Designing a minibinder against an ASCH domain

The target is an ASCH domain-containing protein from Sphingomonadales, possibly just one domain of it. The binding site spans several strands and the helices and loops around them, mixing acidic side chains with nonpolar ones.

Target sequence: MKIPENLLPKELLSRATLRGKEYAWPLEDIPKVITAARDCNLASVGGQLQFRFPEGGTCECYWIEVDTHKSVSSDVSWAERVALTSETALADFQELQSKWDFISEGRSAFGEEFKKWEVAGGDPSEAMCFVWYVAAQAEAA

Starting binder, 91 residues: SKLSKKLIEEIRDGVEKFREKVYEEQQKRKEDKGEPFTPKNPIVLTDEMREEFRQEMLEVIRRVDPDSPGAESIVERMDGGSLVSYLRFLQ

Predicted structure:
Amino acid sequence: MKIPENLLPKELLSRATLRGKEYAWPLEDIPKVITAARDCNLASVGGQLQFRFPEGGTCECYWIEVDTHKSVSSDVSWAERVALTSETALADFQELQSKWDFISEGRSAFGEEFKKWEVAGGDPSEAMCFVWYVAAQAEAA
Amino acid sequence: SKLSKKLIEEIRDGVEKFREKVYEEQQKRKEDKGEPFTPKNPIVLTDEMREEFRQEMLEVIRRVDPDSPGAESIVERMDGGSLVSYLRFLQ
Repeated sequence: MKIPENLLPKELLSRATLRGKEYAWPLEDIPKVITAARDCNLASVGGQLQFRFPEGGTCECYWIEVDTHKSVSSDVSWAERVALTSETALADFQELQSKWDFISEGRSAFGEEFKKWEVAGGDPSEAMCFVWYVAAQAEAA
Repeated sequence: SKLSKKLIEEIRDGVEKFREKVYEEQQKRKEDKGEPFTPKNPIVLTDEMREEFRQEMLEVIRRVDPDSPGAESIVERMDGGSLVSYLRFLQ
């Protein structure tokens, strides 16, 4: 099966880190990823906050997520689902950023991993990213 | 072409059980080292754990609804809570 995120503009894909088949972007890029998905006729499903350290596993902040499934009905056209999920995702992502201090939350949850990285000279904000998932029309049929 | 509600609930239960298992294993390791435990049950996923998760979810699909269209390929590209959200989106 195709990875629908590969349909996003190559400029945006080049800014993501890829771990397995999951693209994650710096937080500053997520609004652009959402609008690019809309422009490519892709629905935004959602994503979550992660810290992806080069020498470790993925620190999954699964409680800090965007999930658009409740904001859209399968009764509407695909174009409407694309528009609605883009609008919801933008609003919900902005709300997450106002509700959480992402670095503080990551440090509280993954203190050992943050300390190891900082001792090695790393900046935890450089490991911070948001994984994003989109859906193509063919997948919803 | 719609995913069954039963399959999605079984996947959700599987995700929760997998996270609890990883959490307990990591809690045991921290206790053995005398390190304090953090709230919110955070887990760190290695590539090996991701593969184990994927195989556990594939087993759920094969047991509950082996003819489910597209569910296995979605499992192969996702982890954790995003999987449940994605399957619900496609339902």

All structures and outcomes here come from computational prediction and may not reflect real binding. Each candidate is made from the best design so far, called the reference, and compared with it.

1. Q: What's F89Q likely to do to binding? A: Likely diminish it greatly. Phe89, in the binder's fourth helix, rests against the target's Ala43, Val45, His69, Val72, Thr85 and Ala135. The variant has no reliable pose, but polar glutamine is presumably a poor substitute for a ring in this largely nonpolar pocket.

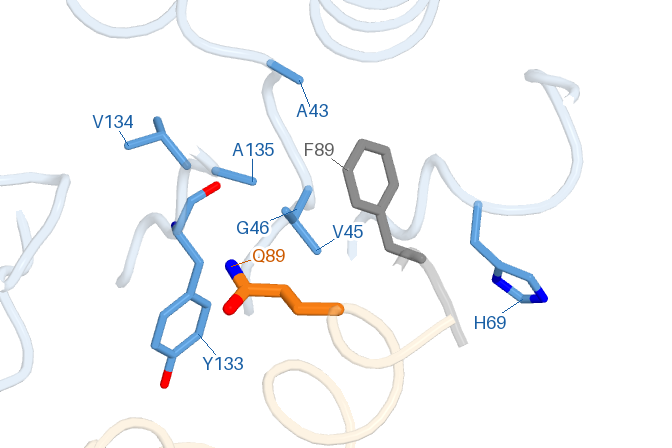
F89Q laid onto the earlier pose near target Ala43, Val45 and Ala135, with the old side chain gray, the new one orange and target residues blue. Only one of the repeated predictions is pictured each time, with dashes for its possible hydrogen bonds; the text goes by what most predictions agree on, which may be fewer bonds.

2. Q: Would the binder bind better or worse after I43H and R88Y? A: Neither, it should be similar. Loop position 43 only grazes the target around Glu60, whether as isoleucine or histidine. In the fourth helix, Tyr88 leans on the target's His69 as arginine does. The reference stays.

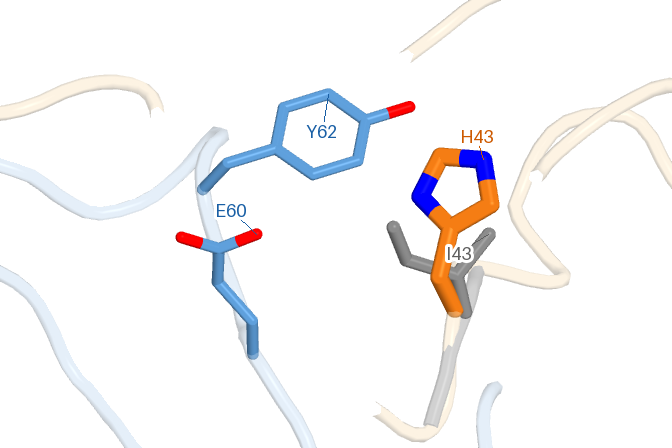
I43H beside target Glu60 and Tyr62.

3. Q: Does R88P raise, lower or preserve predicted binding? A: It preserves it, though the pose shifts. Position 88 leaves the target's His69 for Tyr133. Binder Arg19 gains a salt bridge to target Glu65, while binder Val44 loses target Gly57 and Cys59. These changes may offset each other, and the mutation is not kept.

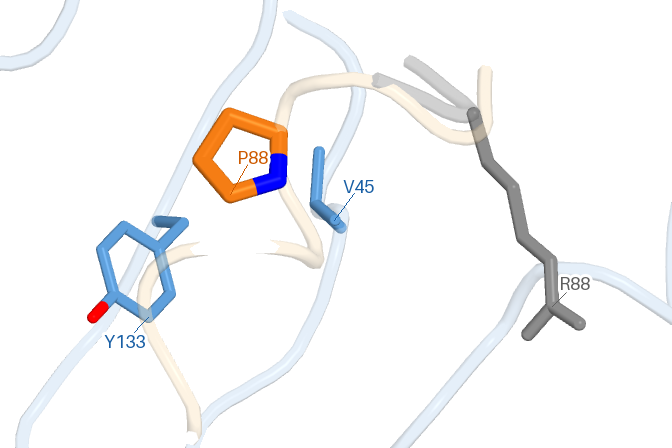
R88P near target Val45 and Tyr133, with the old binder laid onto the new pose.

4. Q: Is L90V a neutral change as far as binding goes? A: No, it's predicted to be severely detrimental. Leu90, late in the fourth helix, lies against the target's Glu139 and Ala140. Valine is shorter and less suited to helices, either of which could matter, but no dependable pose emerges to settle it.

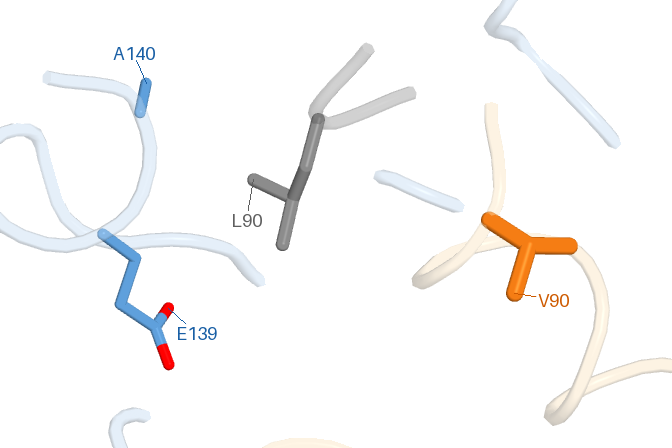
L90V laid onto the earlier pose, by target Glu139 and Ala140.

5. Q: How should the N41S and M78S variant rank in predicted binding? A: Below the reference. Both are loop positions: Asn41 brushes the target's Tyr62, and Met78 packs against its Tyr133. Serine may be too small to cover Tyr133, but the variant cannot be placed with confidence and neither mutation is tested alone.

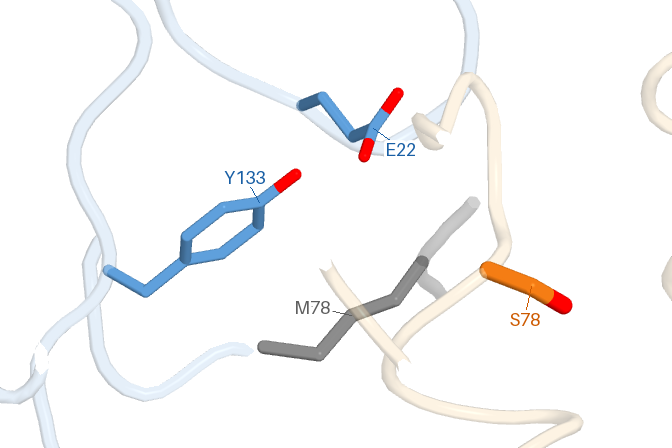
M78S laid onto the earlier pose, near target Glu22 and Tyr133.

6. Q: What are L45N and Y86M likely to do to binding? A: Likely diminish it. The binder's loop residue Leu45 pairs its backbone with target Thr58 and touches Glu60. Tyr86, in the fourth helix, covers target Val45 and Tyr133 through Ala135, and hydrogen-bonds to Glu139 and the Val134 backbone. The new pose is uncertain, and either mutation could be responsible.

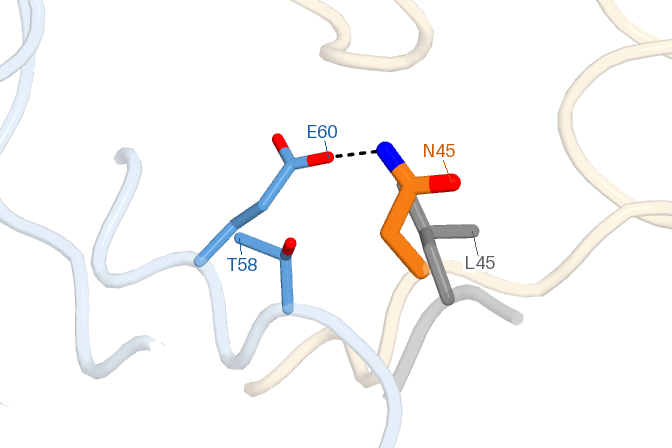
L45N beside target Thr58 and Glu60.

7. Q: Would the binder bind better or worse after F53R and S82G? A: Better, by prediction. Phe53, in the second helix, has no stable target contact, whereas arginine forms a salt bridge with the target's Glu60. In the fourth helix, Gly82 replaces serine's packing on target Tyr133 with a backbone hydrogen bond. Either could help, and both enter the reference.

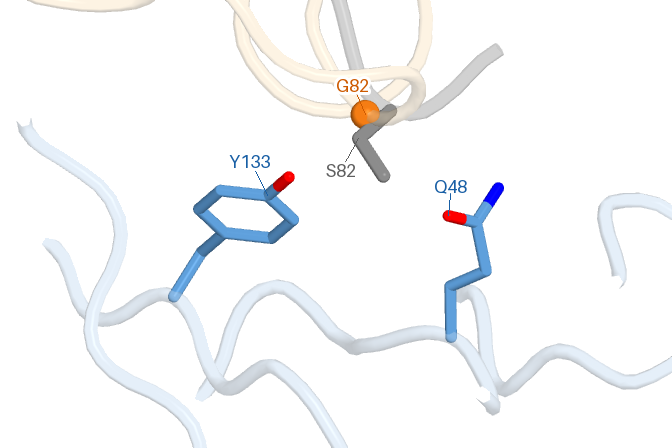
S82G near target Gln48 and Tyr133.

8. Q: Do K2R and L45Y raise, lower or preserve predicted binding? A: They raise it, and both are kept. Near the binder's N-terminus, Arg2 just reaches target Ser74, where lysine has no steady partner. Tyr45 retains leucine's backbone bond to target Thr58 and its packing on Glu60. Binder Arg50 gains a salt bridge to Glu60 but loses other contacts, so the source of the benefit is unclear.

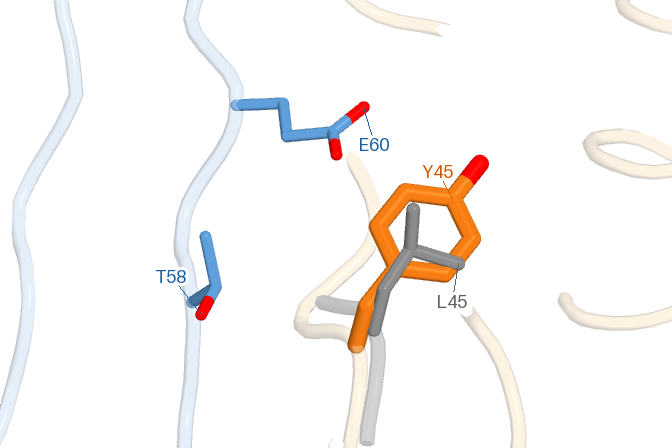
L45Y beside target Thr58 and Glu60.

9. Q: Is F89V neutral for binding? A: No, it's expected to be detrimental. Valine still touches the target's Val45 and His69 and keeps the backbone bond to Arg81, but loses packing on Ala43, Val72, Trp78, Arg81 and Ala135. Taken with F89Q, this suggests that the pocket needs bulk as well as nonpolar character.

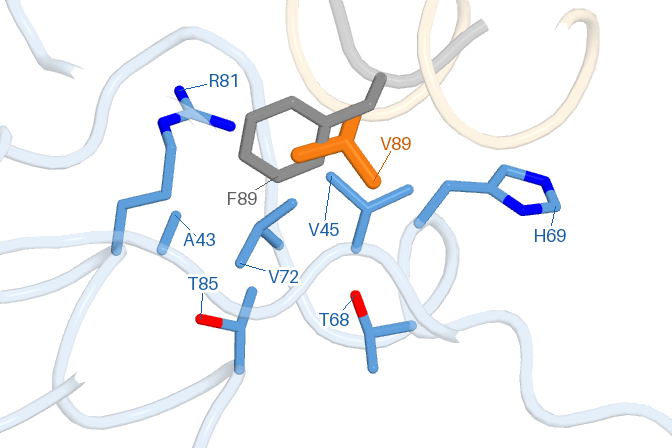
F89V among target Ala43, Val45, His69, Val72 and Arg81.

10. Q: How should the S73D and R77E variant rank in predicted binding? A: Below the reference. Both lie in the third helix. Position 73 goes from no steady contact to grazing target Lys2. Arg77 packs on target Pro4 and pairs with Glu139, whereas glutamate packs only on Ile3. Binder Leu90 also loses its contacts. Reversing the charge near Glu139 is a plausible cause, though not isolated.

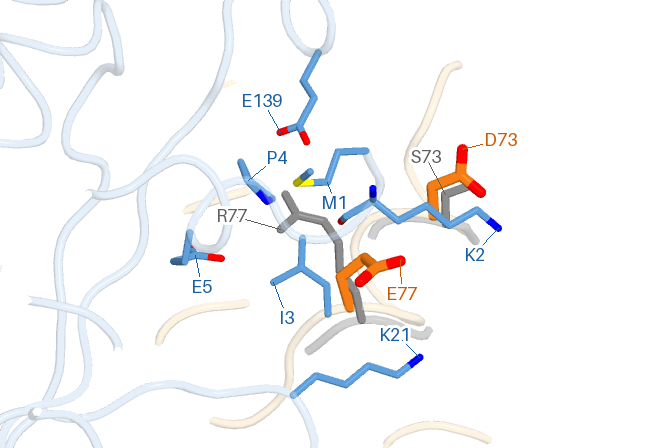
S73D and R77E near target Lys2, Ile3, Pro4 and Glu139.

11. Q: What's S85I likely to do to binding? A: Likely enhance it. Ser85, in the fourth helix, hydrogen-bonds to target Asp67. Isoleucine gives that up to pack against target Val45, Glu65 and Asp67, while binder Arg88 picks up a salt bridge to Asp67. Covering this strand surface seems worth more than serine's bond. This candidate becomes the reference.

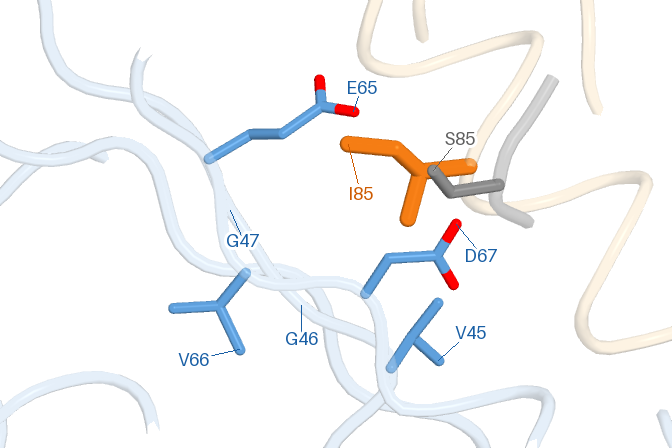
S85I against target Val45, Glu65 and Asp67.

12. Q: Would the binder bind better or worse after R53K and G81V? A: Much worse, the prediction says. Lysine keeps the charge of Arg53 but loses its salt bridge to target Glu60. In the fourth helix, Gly81 barely meets target Gln48, while valine presses on Glu60. Binder Tyr86 also loses target Tyr133. Trading a charged partner for a nonpolar neighbor may disfavor Glu60, but the two effects cannot be separated.

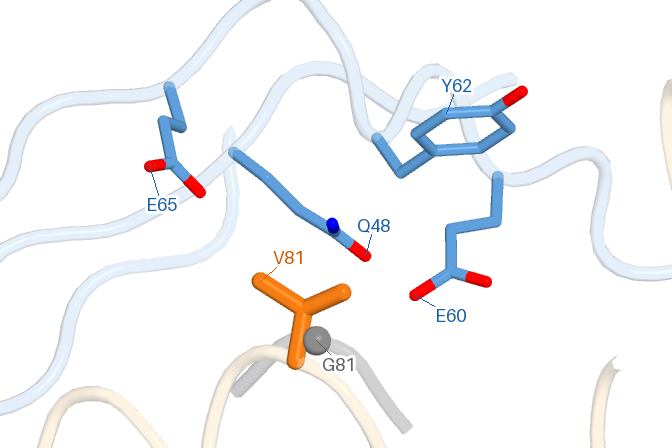
G81V near target Gln48, Glu60, Tyr62 and Glu65.

13. Q: Do D47Q and R77Y raise, lower or preserve predicted binding? A: They lower it. Position 47, in the second helix, remains at the fringe near target Arg19. Tyr77 packs on target Ile3, Pro4 and Glu5 and hydrogen-bonds to Glu5, but arginine's salt bridges to Glu5 and Glu139 are gone. Binder Tyr86 loses its bond to Glu139 too. Like the tenth candidate, this points to a preference for positive charge at 77.

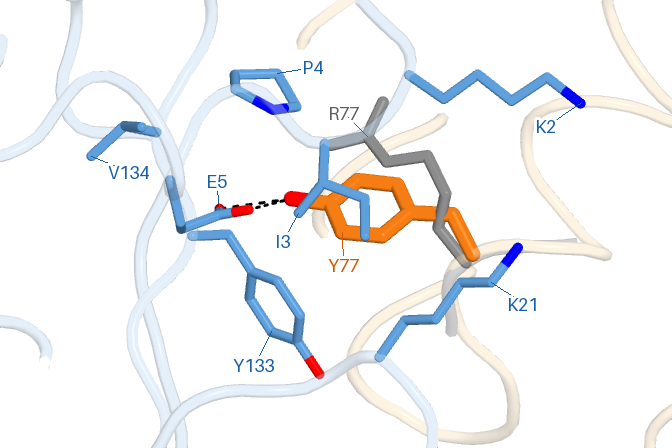
R77Y near target Ile3, Pro4 and Glu5.

14. Q: Are E76K and Y86K together neutral for binding? A: Yes, neutral in the model, and neither is kept. In the third helix, position 76 goes from skimming target Lys21 to packing on Met1. Lys86 retains tyrosine's contacts with target Val45, Ala135 and the Val134 backbone, and forms a salt bridge with Glu139. That bridge may compensate for the lost ring.

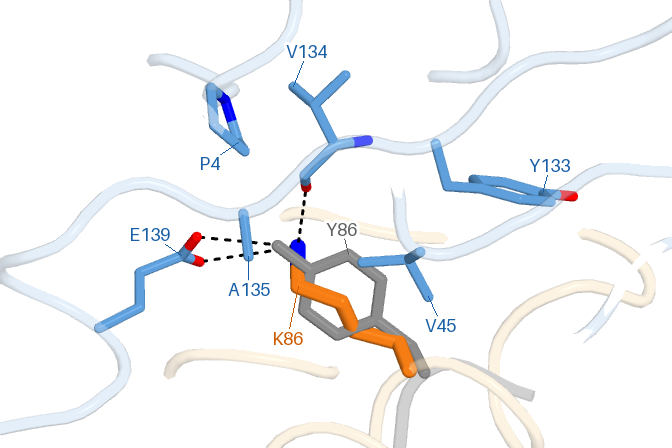
Y86K among target Val45, Val134, Ala135 and Glu139.

15. Q: How should the R88G variant rank in predicted binding? A: Level with the reference, which stands. Glycine gives up arginine's salt bridge to target Asp67 and its packing on His69, but makes a backbone hydrogen bond to His69. The side chain here appears dispensable.

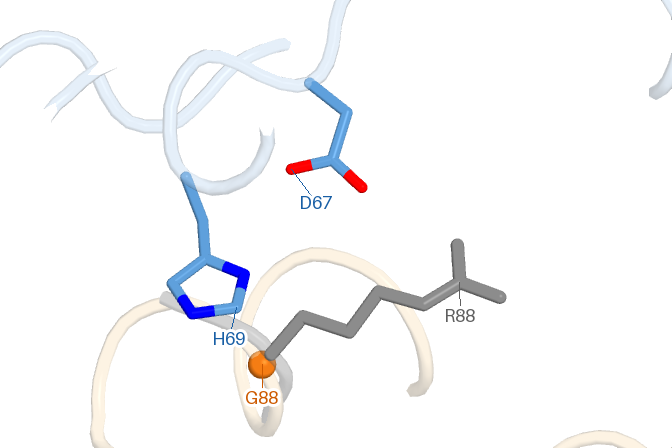
R88G beside target Asp67 and His69.

16. Q: What are M78I and G81Q likely to do to binding? A: Likely enhance it. Ile78 keeps methionine's contact with target Tyr133 but leaves Glu22. Gln81 reaches where glycine cannot, packing on target Tyr62 and hydrogen-bonding to Glu65. Binder Asp79 also escapes close approaches to the like-charged target Glu22 and Glu60. Any of these could contribute, and both mutations are carried forward.

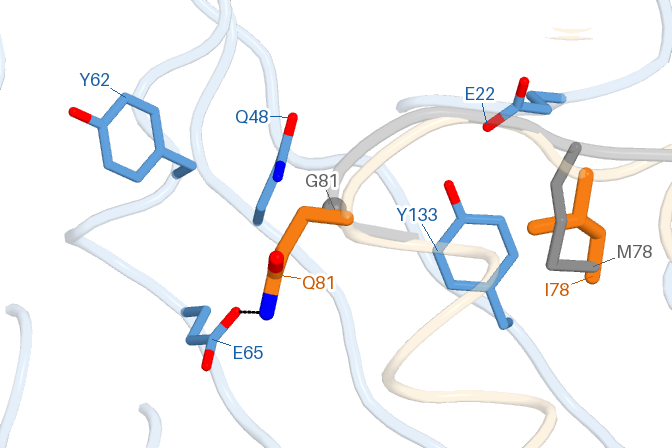
M78I and G81Q near target Glu22, Tyr62, Glu65 and Tyr133.

17. Q: Would the binder bind better or worse after G70S and R88N? A: Neither, it should be similar. Position 70, in the third helix, makes no lasting target contact either way. Asn88 loses the bridge to target Asp67, but still packs on His69 and adds a backbone bond to it. The reference is unchanged.

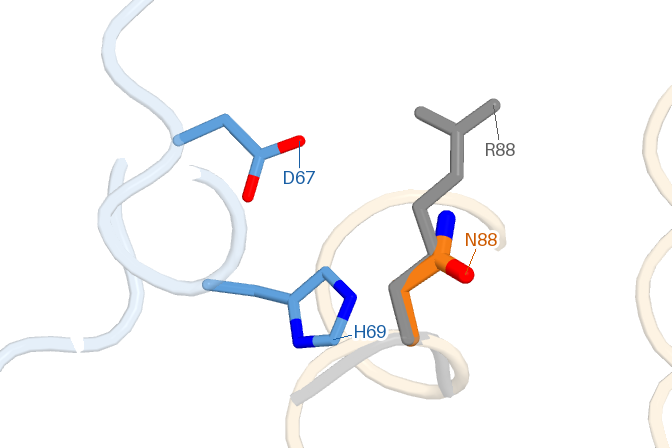
R88N beside target Asp67 and His69.

The best design is the sixteenth candidate, which carries K2R, L45Y, F53R, M78I, G81Q, S82G and S85I. It is predicted to bind far better than the start, with a confidently modelled interface.

Final binder: SRLSKKLIEEIRDGVEKFREKVYEEQQKRKEDKGEPFTPKNPIVYTDEMREERRQEMLEVIRRVDPDSPGAESIVERIDGQGLVIYLRFLQ

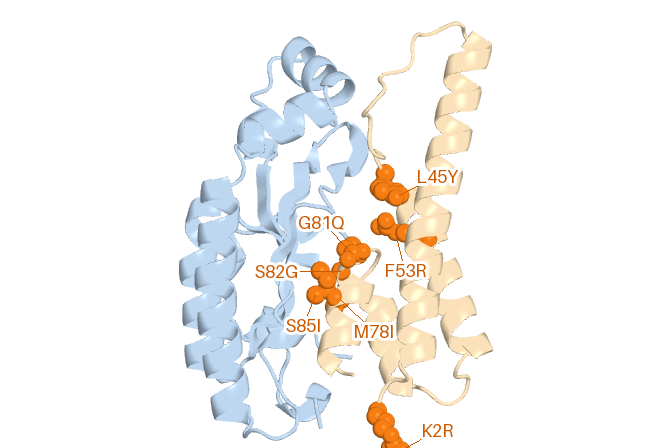
The final complex, with the target pale blue, the binder pale orange and side chains that differ from the start as orange spheres.

So what does this target want? The predictions favor a fourth helix that covers the surface around target Val45 and Ala135, with a large aromatic at binder position 89, leucine at 90 and nonpolar isoleucine at 85. These preferences rest on single mutations. Position 86 seems to suit a long side chain that bonds to target Glu139, such as tyrosine or lysine, while 88 tolerates wide variation.

Paired mutations give weaker evidence for the rest. The favored binder meets the target's acids with Arg53 at Glu60, Arg77 at Glu5 and Glu139, and Gln81 at Glu65. It has glycine at 82, a nonpolar residue at 78 against target Tyr133, and tyrosine at 45 with its backbone bonded to target Thr58. The predictions argue against shrinking 89 or 90 and, more tentatively, against removing the charge at 77, placing small polar residues at 45 or 78, or combining lysine at 53 with valine at 81.